The starting design is a 91-residue minibinder with no reliably predicted position on its target, a CopZ zinc binding domain-containing protein from the Terrabacteria group.

Target sequence: MGPCCDSSSSQDAVYTCPQNQQRGKPVHLITLKSLLTPSALARLEPQRQYRFCDAPDCPIVYFSNQGDTFTTQDLEVSIFQKDRGDEVLVCYCFGWSRQRLRNERISTGYSTAIESITAHVKANRCGCEVNNPQGSCCLGNVRRVIQASQQP

Starting binder: GGEKLTKEEADERIEELRMFYEDKKELYGYARKRGKTFRPFDAKRLKRYIRFLYRNATPEQRKRVKEILKKLIKVMPEKAAKELRELLKEL

Every structure and binding outcome here comes from computation, and nothing has been measured. Each variant edits the best binder so far, called the incumbent.

Is D42N, in a binder loop with no established contacts, a favourable change for binding?

Result: Neutral, by prediction. Removing the charge leaves the binder's placement uncertain, and the start remains the incumbent.

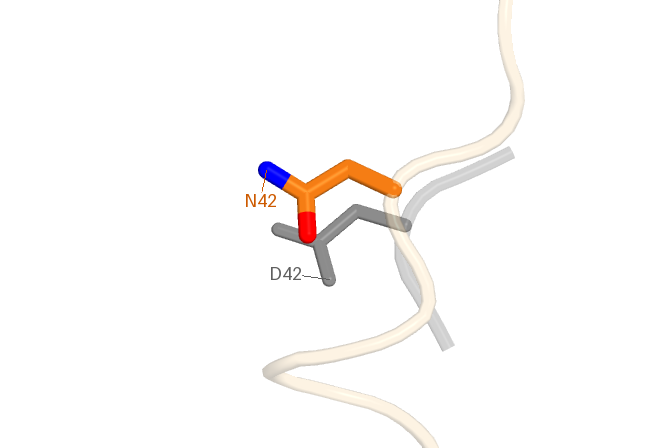
D42N has no target residue near enough to draw; close-ups show the old side chain in gray, the new in orange and target residues in blue. The close-ups each come from a single predicted structure, whose polar contacts are dashed; the discussion ignores those that don't recur across predictions.

Does T37F, at a loop threonine with no known partner, weaken or strengthen the binder's grip?

Result: Neither; the modelled grip is essentially unchanged. The aromatic ring brings no dependable docking and is not kept.

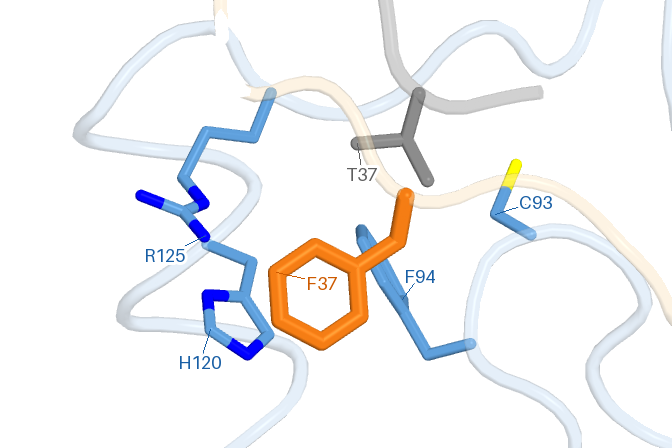
T37F with target C93, F94, H120 and R125.

Binder L27, in the first helix, has no assignable contacts. Does L27F cost any binding?

Result: Yes, predicted binding falls, so leucine stays. Without a trustworthy pose, contacts cannot explain why.

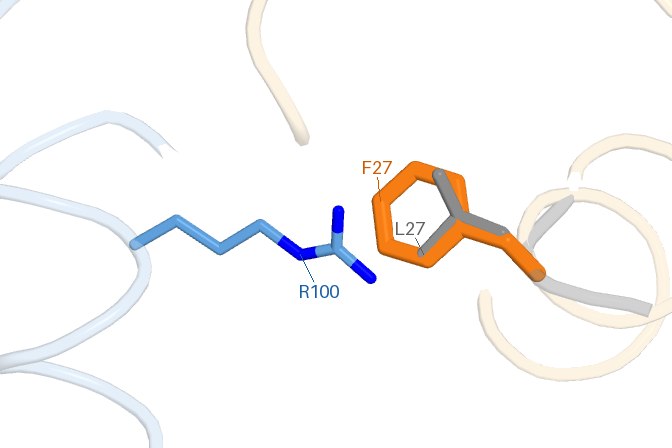
L27F with target R100, the old binder laid onto the new pose.

Is binding enhanced by T37V+F38P, at neighbouring loop positions whose partners are uncertain?

Result: No, computed binding is essentially unaltered. The binder still has no definite seat, and neither edit is kept.

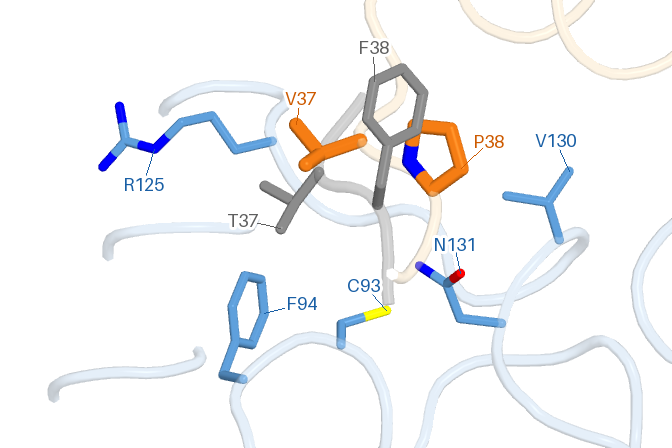
T37V+F38P with target C93, F94, R125, V130 and N131.

Is L46A, which shortens a second-helix leucine with no defined contacts, a favourable change?

Result: It is predicted to be neither favourable nor harmful. Placement remains unresolved, and the incumbent stands.

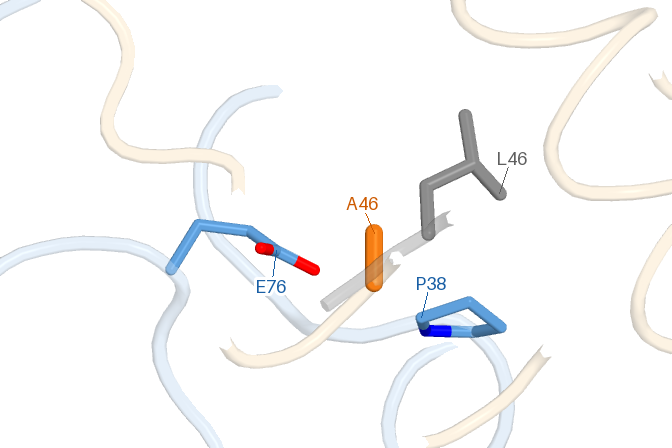
L46A with target P38 and E76.

Does L27V+Y49W, at first- and second-helix positions with no settled partners, weaken or strengthen the grip?

Result: It greatly strengthens the predicted grip and becomes the incumbent. The binder now docks, with V27 against target I30, K33, S34 and V130, and W49 against target P38. Compact valine may fit where leucine and phenylalanine are too bulky, while tryptophan offers proline a broad ring face. Neither edit can be credited alone.

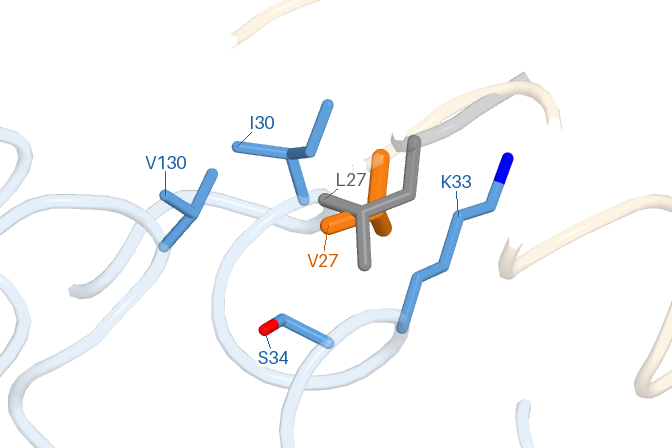
L27V with target I30, K33, S34 and V130.

Binder loop residue K36 hydrogen-bonds to target N124 and the C126 backbone, and rests against G127. Does K36R cost any binding?

Result: No cost; predicted binding holds, though the incumbent stays. Arginine keeps the target C126 and G127 contacts and trades the N124 bond for a salt bridge to E129, apparently an even exchange.

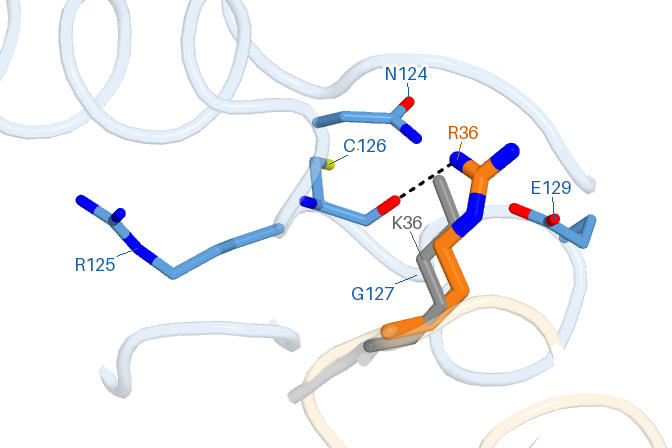
K36R with target N124, C126, G127 and E129.

Is binding enhanced by K36T, which replaces that same lysine beside target N124, C126 and G127?

Result: No, modelled binding is diminished, and lysine stays. Threonine touches target R125, C126 and G127 but makes neither hydrogen bond, and binder Y30 loses its packing against target E129. The site probably favours a long, positive hydrogen-bond donor.

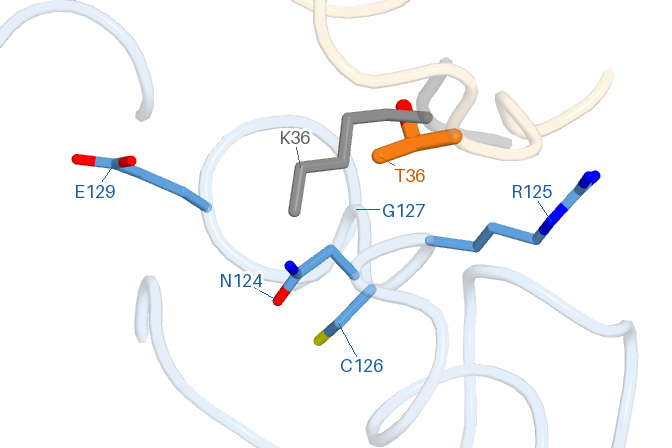
K36T with target N124, R125, C126 and G127.

Binder F20, in the first helix, lies against target P38 and L41. Is F20L a favourable change?

Result: Neutral in the prediction, and not kept. Leucine retains only target P38. Binder E16 and R39 lose packing against target A42 and V77, respectively, and binder K24 loses its bond to the target S34 backbone. These contacts seem to have some slack.

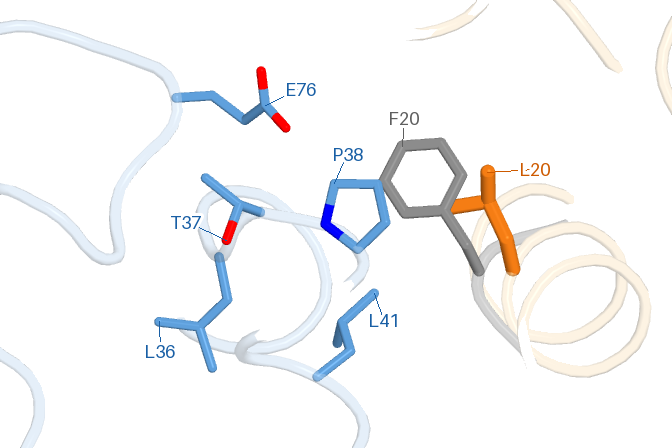
F20L with target T37, P38 and L41.

Does F20Q, a polar replacement for that ring against target P38 and L41, weaken or strengthen the grip?

Result: Neither; the computed grip is about the same, and phenylalanine stays. Glutamine still meets target P38. Binder R39 gains a bond to the target V130 backbone, while binder K24, R39 and F41 lose contacts with target S34, V77 and E76, respectively. A ring appears optional here.

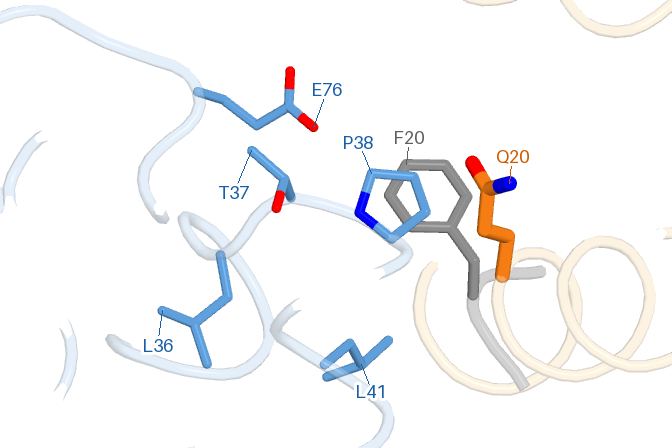
F20Q with target T37, P38, L41 and E76.

Binder loop residue F38 only grazes target N131. Does F38V cost any binding?

Result: No, it gains predicted binding and joins the incumbent. Valine merely brushes target V130 and N131, so contacts hardly explain the gain. A small, branched side chain may better suit the loop's bound shape.

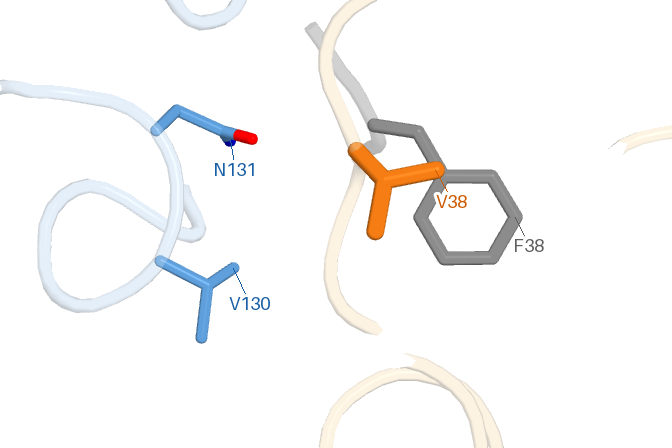
F38V with target V130 and N131.

Binder D23, in the first helix, touches target L41 and forms a salt bridge with K33. Binder loop residue R39 lies against target L35, V77 and N131, with hydrogen bonds to N131 and the S34 backbone. Is binding enhanced by D23L+R39H?

Result: No, expected binding is diminished, and both edits are dropped. Leucine keeps the packing without the salt bridge. Histidine retains target N131 but exchanges S34, L35 and V77 for L89 and Y92. Binder E16 gains target S39, while binder M19 leaves target A42. Losing arginine's reach may be responsible, but the edits are not separated.

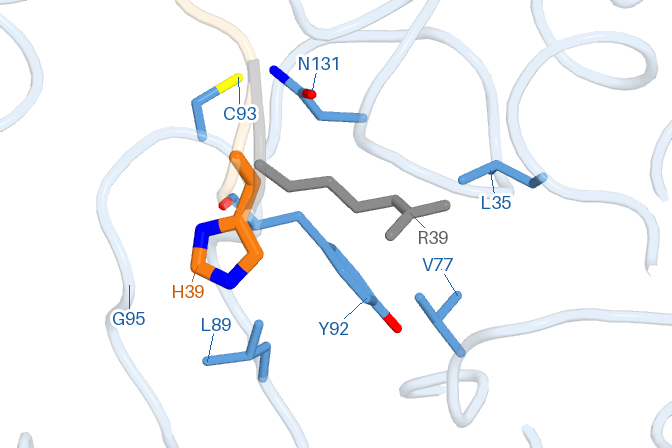
R39H with target L35, V77, L89, Y92 and N131.

Is V38Y, at the loop valine that skims target V130 and N131, a favourable change?

Result: No, it is predicted to be unfavourable, and valine stays. Tyrosine scarcely reaches target C93 and N131. New hydrogen bonds from binder R45 to the target Q73 backbone and binder W49 to target S39 do not compensate. Like phenylalanine, tyrosine seems to add unhelpful bulk.

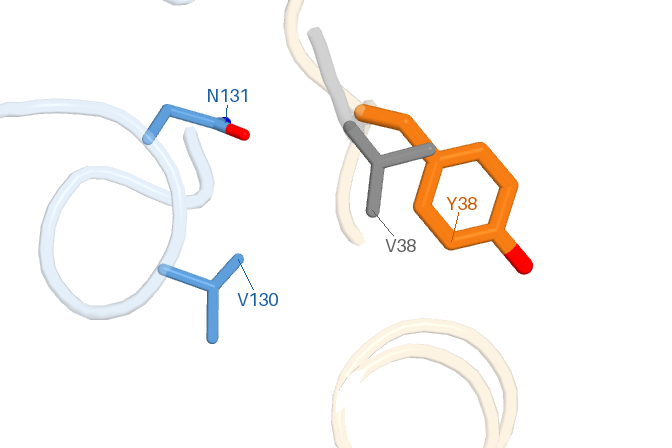
V38Y with target V130 and N131.

Binder K24, in the first helix, bonds to the target S34 backbone. Binder loop residue T37 touches target F94 and hydrogen-bonds to R125 and N131. Does K24S+T37Q weaken or strengthen the grip?

Result: Neither, by prediction, so the incumbent stands. Serine makes no lasting contact. Glutamine loses threonine's side-chain bond but keeps the packing against target F94 and the main-chain bonds to R125 and N131, which may be what matters here.

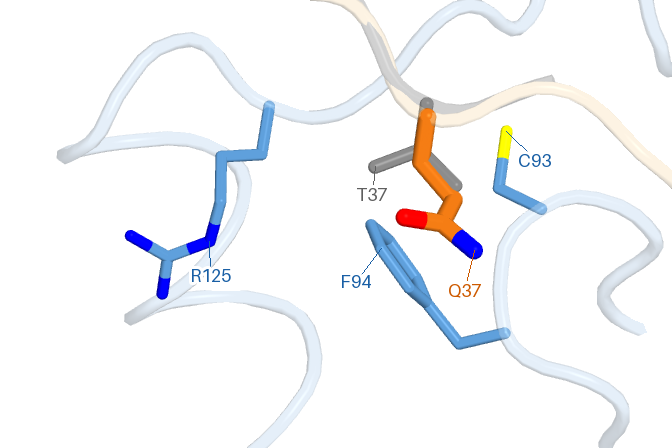
T37Q with target C93, F94 and R125.

Does D23A, which trims the aspartate touching target L41 and salt-bridged to K33, cost any binding?

Result: No, it gains modelled binding and is carried forward. Alanine still nestles against both residues without the salt bridge, while binder R45 bonds to the target Q73 backbone and binder W49 to target S39. A small, helix-favouring residue may seat the binder better. Those bonds also appear with V38Y, so they alone do not ensure a gain.

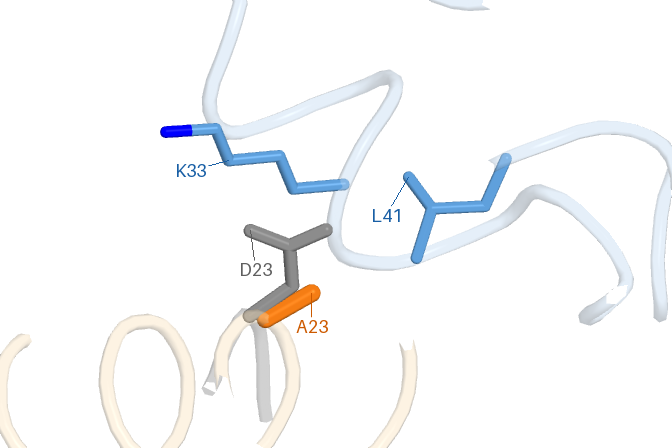
D23A with target K33 and L41.

Binder loop residue F41 leans on target E76. Is binding enhanced by F41Y?

Result: No, predicted binding is essentially unaltered, and phenylalanine stays. Tyrosine adds a hydrogen bond to target E76, which also gains packing from binder F20 and a salt bridge from binder K24. Binder R39 loses its bond to the target S34 backbone, perhaps offsetting these gains.

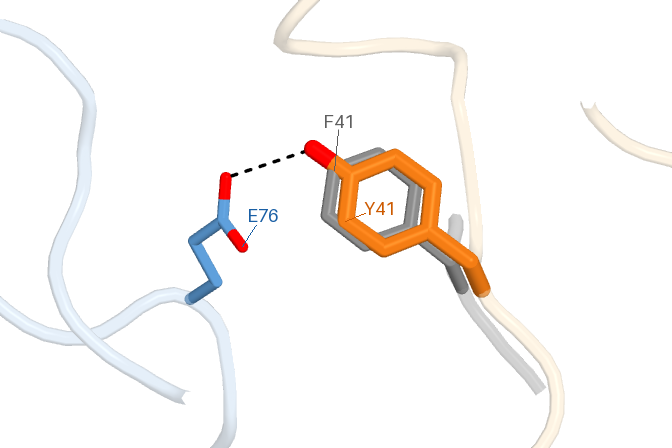
F41Y with target E76.

The best design overall carries D23A+L27V+F38V+Y49W. It has a confidently modelled interface and is predicted to bind far better than the start.

Final binder: GGEKLTKEEADERIEELRMFYEAKKEVYGYARKRGKTVRPFDAKRLKRWIRFLYRNATPEQRKRVKEILKKLIKVMPEKAAKELRELLKEL

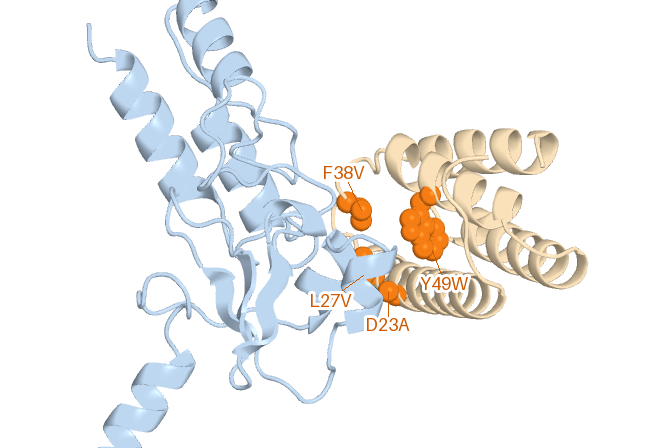
The final complex, with the target pale blue, the binder pale orange and side chains that differ from the start as orange spheres.

Against the target's largely helical stretch from I30 to A42, the predictions favour compact, nonpolar residues on the binder's first helix: alanine at 23 and valine at 27, the latter tested together with tryptophan at 49, which covers target P38 from the second helix. Binder E26 pairs with target K33, binder Y30 bonds to target E129, and binder R45 bonds to the target Q73 and L75 backbones, though no variant tests these directly.

In the binder loop, the predictions favour lysine or arginine at 36, main-chain hydrogen bonding at 37, valine at 38 and, less certainly, arginine at 39. Binder positions 20, 24 and 41 tolerate the substitutions tried. The predictions argue against aromatic bulk at binder positions 27 and 38, short threonine at 36, and the D23L+R39H pair.